# A helical minibinder and its target, side chain by side chain

The starting design is an 87-residue minibinder that lays its first helix across a pyruvate:ferredoxin oxidoreductase core domain-containing protein from Anaerolineae, with its third helix alongside. Every structure and outcome here comes from computed predictions, with nothing measured.

Target: MDEVEGAEIGIIAFGTTRFAIEEARDRLAADGVKTSFMRLRALPVNDAVRDFVARYKRVYVIEMNRDGQMHAILQTEVPELATRLVSLAFLDGMPLTARWVVEAIDSN

Starting binder: SSGLSPEEEEEEVLTLMIVLLIKIQVAKSKKQIKRAFRRFIRKLKKVVNEEDFKFYLLFLIAVLKKSKSKKDKIALKFFKKEFKKVQ

Co-folded model of the target and the binder:
């Protein structure tokens, strides 16, 4: 967990998005936009996650599953803070997944 | 083409998307949203080919349509206009 003093934005990540998030946070910081970060590896959702969500005006939930399953779980576990949570489910769509599979099969 | 592997290309696009979406939310004006949009478009064009560019525009239109955010709706209009140019 990386809590940044003065940040108004939190990021919760689940899955294999770590490198893109770290790079995005560096670029945002270079532009004066501070973010705090929590990686969520396992269930159940604990008090540390609830406390993290409570600290920030907006928390982005970044996940690589198409249905935003982690965002839905967090809304259930911290319903009083649900309005702070914004889903960024980057695999929510068949075309991206299908293109990746096709490129992986092609032996150019 | 960027000279990146397919995996590196996808990581860069994801990075650009995260930066864009957060910059939209912290923007204080439509002008700042437009600036974040233009920067994203310029960088995306350098990373992906024309077909993937069209795909990522459609993907972001879908992402922004789901949002109730006024700022995301402003950005959505920019993305829809850009997509019409490349259809």
């Amino acid at each position: 967990m990386d809590e940044v003093e003065g940040a108004e934005i939190g990021i919760i990540a689940f899955g294999t998005t770590r490198f893109a998030i770290e790079e995005a946070r560096d670029r945002l910081a270079a532009d004066g936009v501070k973010t705090s970060f929590m990686r969520l590896r396992a269930l159940p959702v604990n008090d540390a996650v609830r406390d993290f969500v409570a600290r920030y005006k907006r928390v982005y939930v970044i996940e690589m599953n198409r249905d935003g399953q982690m965002h839905a779980i967090l809304q259930t576990e911290v319903p009083e803070l649900a309005t702070r949570l914004v889903s960024l489910a980057f695999l929510d769509g068949m075309p991206l997944t299908a293109r990746w599979v096709v490129e992986a099969i092609d032996s150019n | 083409s960027s000279g990146l592997s397919p995996e590196e290309e996808e990581e860069e696009v994801l990075t650009l998307m995260i930066v864009l979406l957060i910059k939209i939310q912290v923007a204080k004006s439509k002008k700042q949203i437009k600036r974040a949009f233009r920067r994203f478009i310029r960088k995306l064009k350098k990373v992906v080919n024309e077909e993937d560019f069209k795909f990522y525009l459609l993907f972001l239109i879908a992402v922004l349509k789901k949002s109730k955010s006024k700022k995301d709706k402003i950005a959505l209009k920019f993305f829809k206009k850009e997509f019409k140019k490349v259809q």

On binder helix 1, Leu14, Ile18, Val19 and Ile22 cover a nonpolar stretch of the target, which includes Ala20, Ala24 and Leu28 on a helix and Tyr60, Ile62 and Phe90 on strands. Binder Glu12 and Lys23 form salt bridges with target Arg27 and Asp31, respectively. Each round alters the template, meaning the best design so far.

## The edges of helix 1

Round 1 combines Glu10→Asp, Lys23→Glu, Asp52→Glu and Phe59→Tyr. Once these are in place, the binder is predicted to bind far more loosely, with no reliable pose. Binder Lys23 had paired with target Asp31, so a glutamate there plausibly brings repulsion, though the changes cannot be judged separately.

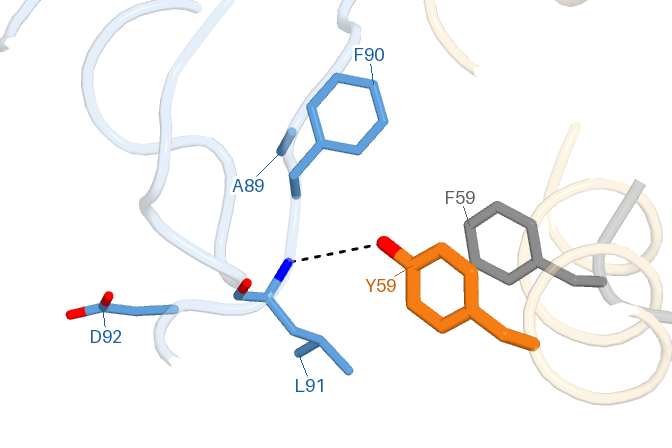
Phe59→Tyr beside target Ala89 and Phe90, with the old side chain gray, the new one orange and target residues blue. Throughout, dashed lines are the polar contacts of just the one model drawn; the discussion ignores those that don't recur across predictions.

Round 2 tries Glu11→Ile. Put simply, the binder is expected to stick about as before. A hydrogen bond to the backbone of target Ala20 gives way to packing against target Phe19 and Ala20, apparently an even trade. The starting design remains the template.

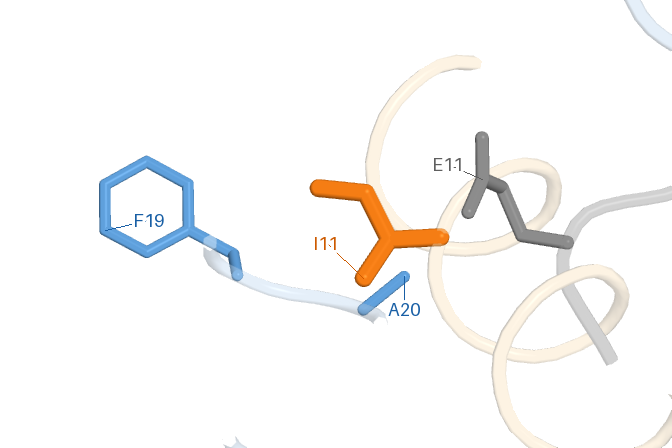
Glu11→Ile beside target Phe19 and Ala20.

## Between the target's helix and strands

Round 3 makes Ile22→Val, and the predicted affinity exceeds the template's. Both side chains touch target Leu28 and Tyr60, but valine exchanges target Ile11 for Ile9 and Thr35. The pose shifts: binder Leu14 reaches target Ile62, and the backbone of binder Leu21 hydrogen-bonds to target Tyr60. Losing one carbon may let the whole helix settle more comfortably. Val22 joins the template.

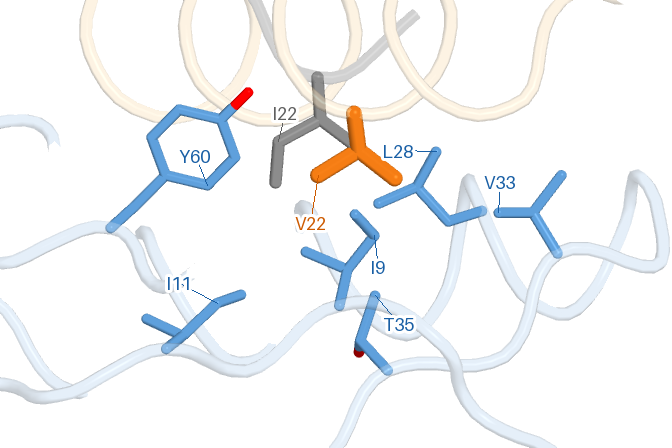
Ile22→Val among target Ile9, Ile11, Leu28, Thr35 and Tyr60.

Following Val22→Leu in round 4, the modelled binding is weaker. Leucine leaves target Ile9 and Thr35 for Leu88, and the pose moves again, undoing the new contacts of binder Leu14 and the Leu21 backbone. Isoleucine and leucine both trail valine, which suggests that this site prefers the smaller side chain. Val22 stays.

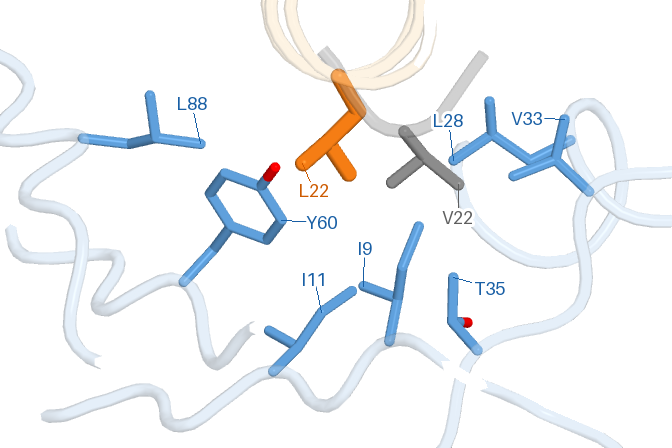
Val22→Leu among target Ile9, Leu28, Tyr60 and Leu88.

Round 5 brings Val26→Asp, Asn49→Ile, Glu51→Met and Asp52→Val: the prediction is far looser binding, without a dependable pose. Of the replaced residues, only Val26 had a steady partner, target Val33. Putting a charge against that nonpolar side chain is a likely cost, although the other changes may contribute.

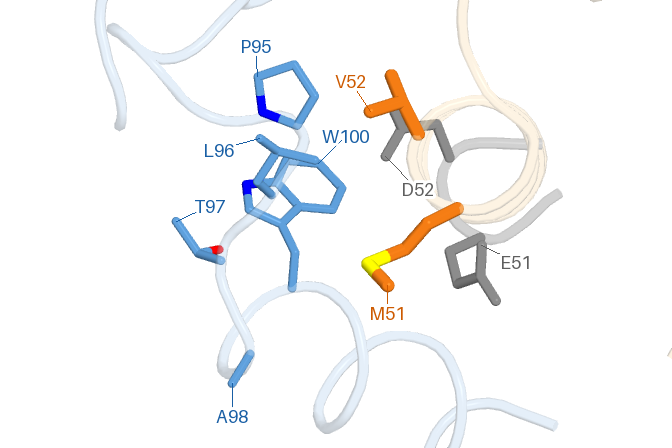
Asp52→Val and Glu51→Met near target Pro95, Leu96 and Trp100.

Once Ile18→Thr is made in round 6, the computed interaction is undermined. Threonine still touches target Ile21 and Ala24 but no longer reaches Ile62 on the strand. This position seems to need a nonpolar side chain long enough to span helix and strand, and the template keeps isoleucine.

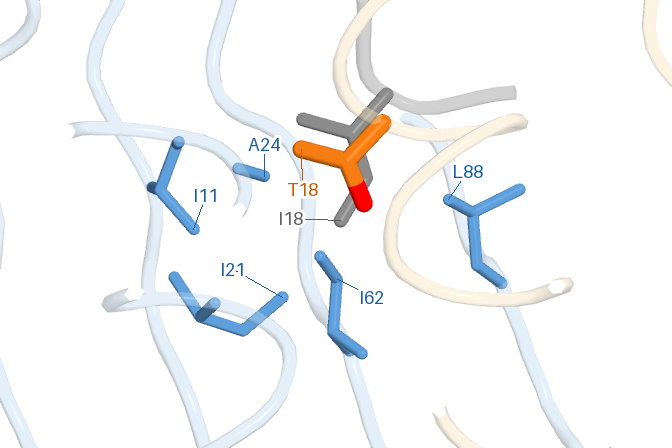
Ile18→Thr facing target Ile21, Ala24 and Ile62.

## The polar rim

Round 7 tests Gln25→Asn. With this change, the binder is predicted to hold the target more loosely. The shorter amide keeps target Arg58 but loses Ile9, so reach may matter here. Binder Leu14 and Val22 also lose target Ile62 and Thr35, respectively, and new packing by binder Val26 and Leu58 apparently fails to compensate.

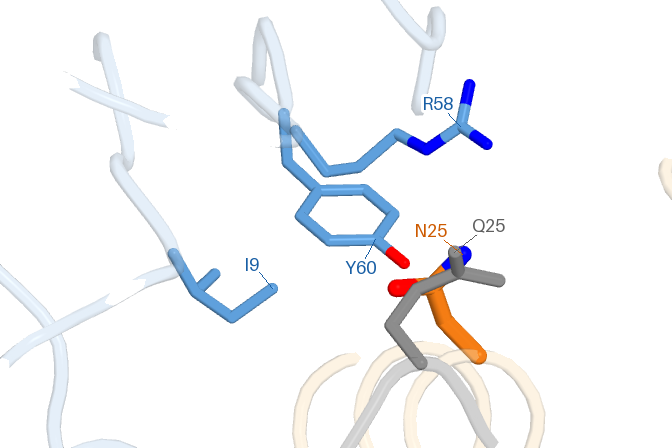
Gln25→Asn beside target Ile9, Arg58 and Tyr60.

Round 8 reverses a charge with Glu12→Arg. In short, the modelled binder sticks about as well as before. The salt bridge to target Arg27 disappears, and the new arginine finds no steady partner. Exposed salt bridges often contribute little because water already stabilizes both charges, which may be the case here.

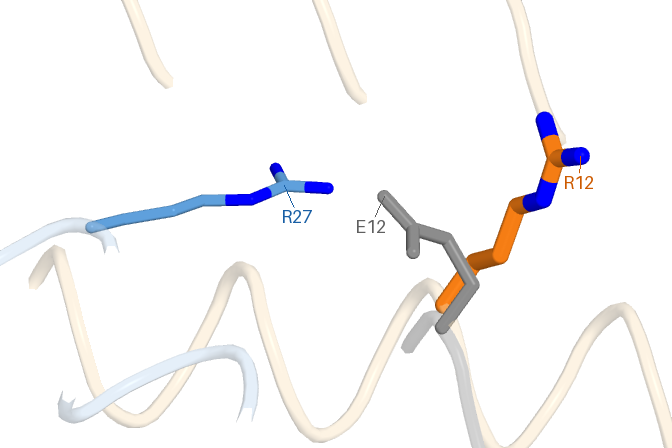
Glu12→Arg near target Arg27.

In round 9, the predicted affinity with Glu12→Met roughly equals the template's. Methionine likewise gives up target Arg27 and makes no lasting contact. Negative, positive and nonpolar side chains all fare alike, so the bridge looks dispensable. Neither replacement is carried forward.

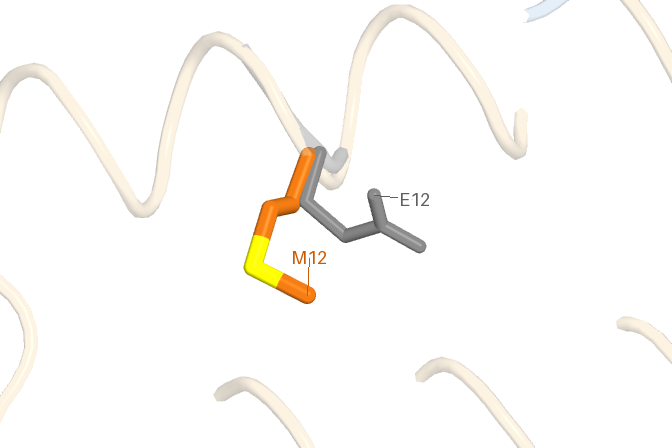
Glu12→Met, with the old binder laid onto the new pose and no target residue close enough to draw.

## Around the target's Ala89 strand and the following loop

Following Glu10→Ala in round 10, the binder is expected to bind more strongly. Glutamate had no steady contact, whereas alanine rests against target Gly93. Glycine leaves its backbone accessible, and a small methyl group probably suits that spot better than a long, charged side chain. Ala10 enters the template.

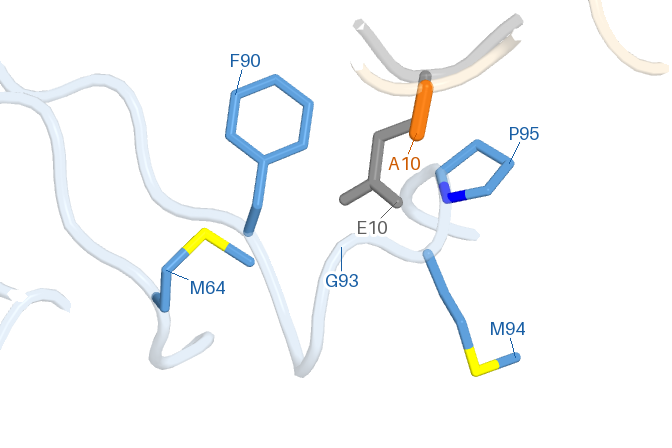
Glu10→Ala near target Phe90, Gly93 and Met94.

Round 11 takes Phe59→Tyr alone: in the prediction, it is about level with the template. Phenylalanine lies against target Leu88 and Val101, while tyrosine only grazes these and target Ser87 and Ala89. The contacts do not explain why lighter packing carries no clear cost. The change is not adopted in this round.

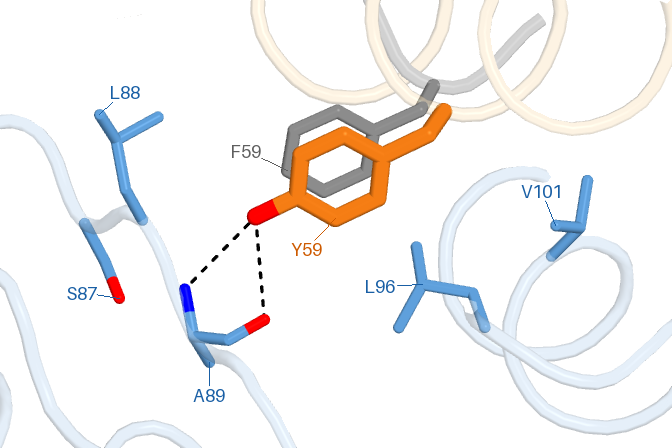
Phe59→Tyr near target Ser87, Leu88, Ala89 and Val101.

Once Gln25→Phe, Phe59→Tyr, Ala62→Ser and Ser69→Asp are made together in round 12, the predicted interaction is strengthened. Binder Phe25 keeps target Ile9 and Arg58 and adds Lys57; the long carbon stems of lysine and arginine can make good partners for a ring. Binder Tyr59 now hydrogen-bonds to the backbone of target Ala89 and leans on Trp100.

Binder Asp69 turns a faint contact with target Arg58 into a salt bridge, while position 62 goes from brushing target Ile105 to brushing Asn108. No single change can take the credit, and tyrosine alone brought no gain in the previous round. All four pass into the template.

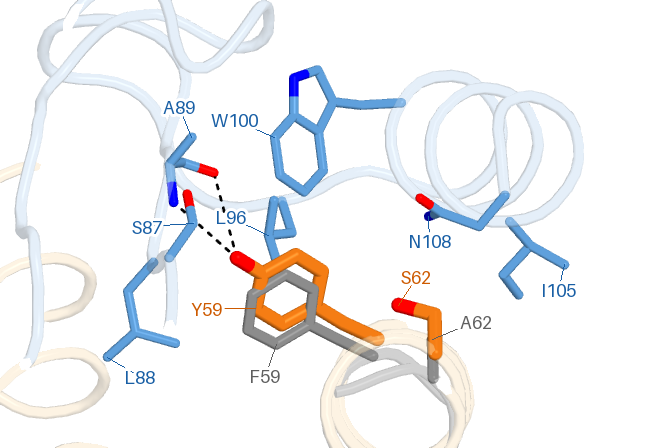
Phe59→Tyr and Ala62→Ser near target Ala89, Trp100, Ile105 and Asn108.

## The central face of helix 1

Round 13 tries Leu14→Met. With methionine in place, the binder is predicted to bind much as before. It keeps target Ala20, Ile62 and Phe90 but loses Thr17, and binder helix 3 sheds some packing. A flexible nonpolar side chain seems an adequate substitute, but Leu14 stays.

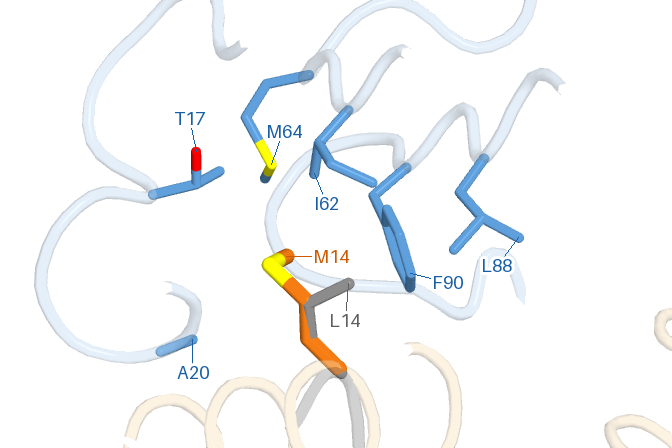
Leu14→Met among target Thr17, Ala20, Ile62 and Phe90.

Round 14 combines Leu14→Arg, Val19→Phe, Leu21→Gln and Phe25→Gln. Put simply, the modelled binder sticks far less tightly. Binder Arg14 retains only target Phe90, Gln21 keeps its backbone hydrogen bond to target Tyr60 but stops packing against it, and Gln25 hardly reaches the target. The bulky binder Phe19 leaves target Ala24 for Arg27 and Asp31, and the pose shifts. Polar groups on a nonpolar face are a likely cause, though crowding could also contribute.

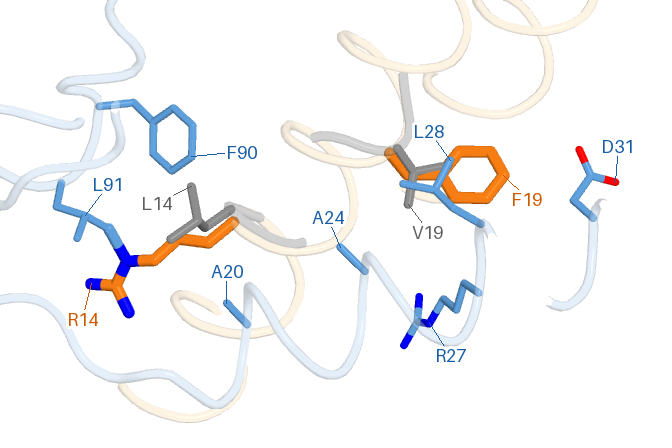
Leu14→Arg and Val19→Phe near target Ala24, Arg27, Asp31 and Phe90.

Round 15 makes Ile18→Lys, Phe55→Leu, Leu58→Ala and Ser67→Glu. The computed affinity trails the template's by a wide margin, and no trustworthy pose emerges. Lysine would bring a charge among target Ile21, Ala24 and Ile62, where threonine was already unfavorable. Shrinking binder Phe55 and Leu58 may also uncover target Val101, so the blame cannot be assigned to one change.

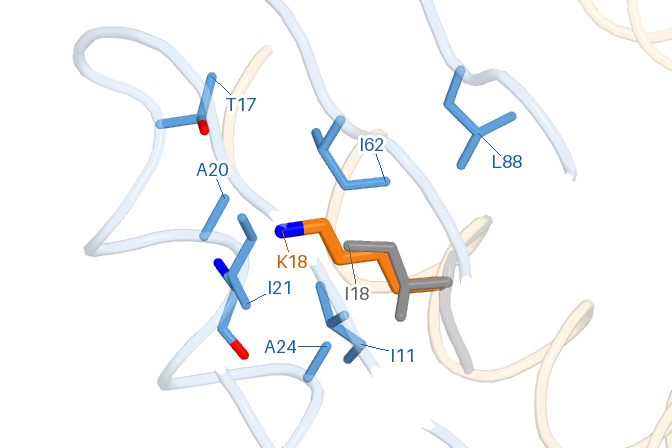
Ile18→Lys near target Ile21, Ala24 and Ile62, with the variant laid onto the template's pose.

Following Thr15→Ile in round 16, predicted binding is about as strong as before. The hydrogen bond to the backbone of target Ala20 becomes a packing contact, while target Glu23, Ala24 and Arg27 remain covered. As at binder position 11, nonpolar contact seems to offset a lost hydrogen bond. The template keeps Thr15.

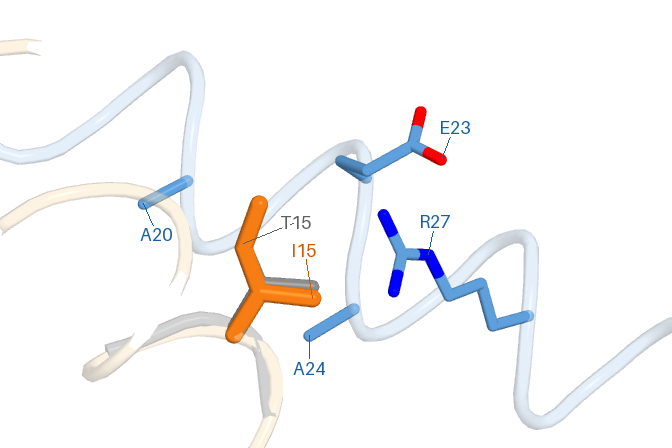
Thr15→Ile against target Ala20, Glu23, Ala24 and Arg27.

Round 17 brings Val19→Ile: the expected binding is hard to tell from the template's. Isoleucine holds on to target Ala24 and Leu28 and adds Arg27. There appears to be room for an extra carbon here, unlike at binder position 22, but no clear reward, so Val19 stays.

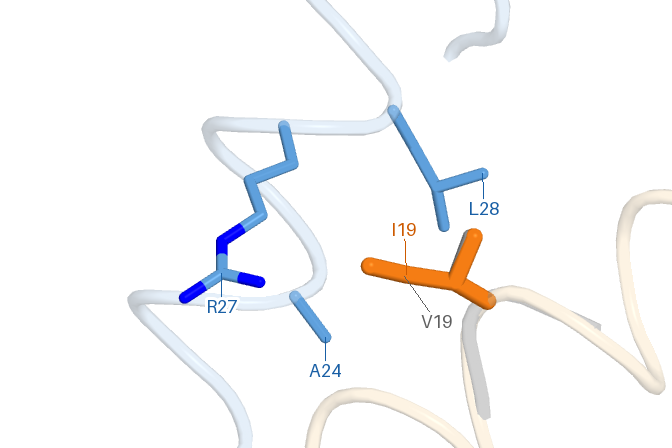
Val19→Ile against target Ala24, Arg27 and Leu28.

Once Val19→Arg, Lys23→Glu, Phe25→Ile and Asp72→Gly are made in round 18, the modelled interaction is severely undermined, leaving the pose uncertain. The changes remove the salt bridges from binder Lys23 to target Asp31 and from binder Asp72 to target Arg58. They would also place like charges near target Arg27 and Asp31. Mismatched charge is a reasonable explanation, though the lost ring at position 25 may matter too.

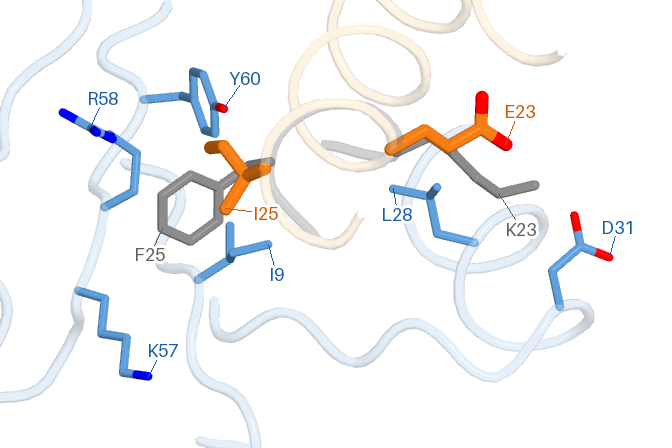
Phe25→Ile and Lys23→Glu near target Ile9, Leu28, Asp31 and Arg58.

## The whole interface

The best design is the template from round 12, predicted to bind far better than the start and with a confidently modelled interface. It carries Glu10→Ala, Ile22→Val, Gln25→Phe, Phe59→Tyr, Ala62→Ser and Ser69→Asp.

Final binder: SSGLSPEEEAEEVLTLMIVLLVKIFVAKSKKQIKRAFRRFIRKLKKVVNEEDFKFYLLYLISVLKKSKDKKDKIALKFFKKEFKKVQ

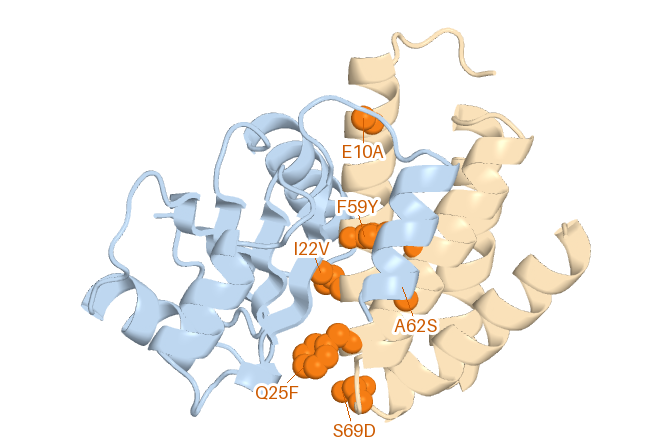
The final complex, with the target pale blue, the binder pale orange and side chains that differ from the start as orange spheres.

The predictions favor a nonpolar helical face, built on binder positions 14, 18, 19, 21 and 22, sized to fit the target's helix and strands. Position 18 benefits from isoleucine's reach, while 22 does best with the smaller valine. Position 14 accepts leucine or methionine, and 19 accepts valine or isoleucine. At the edge, alanine is preferred to glutamate at 10, and positions 11, 12 and 15 tolerate the replacements tried.

Around that face, the favored design has aromatic rings at 25 and 59, nonpolar cover for target Val101 from 55 and 58, a positive charge at 23 facing target Asp31, and negative charges at 69 and 72 facing target Arg58. Support for these comes mostly from combined changes, so it is less certain. The predictions argue against enlarging Val22 or shortening the side chains at 18 and 25 and, more tentatively, against reversing the charge at 23 or putting charges into the nonpolar face.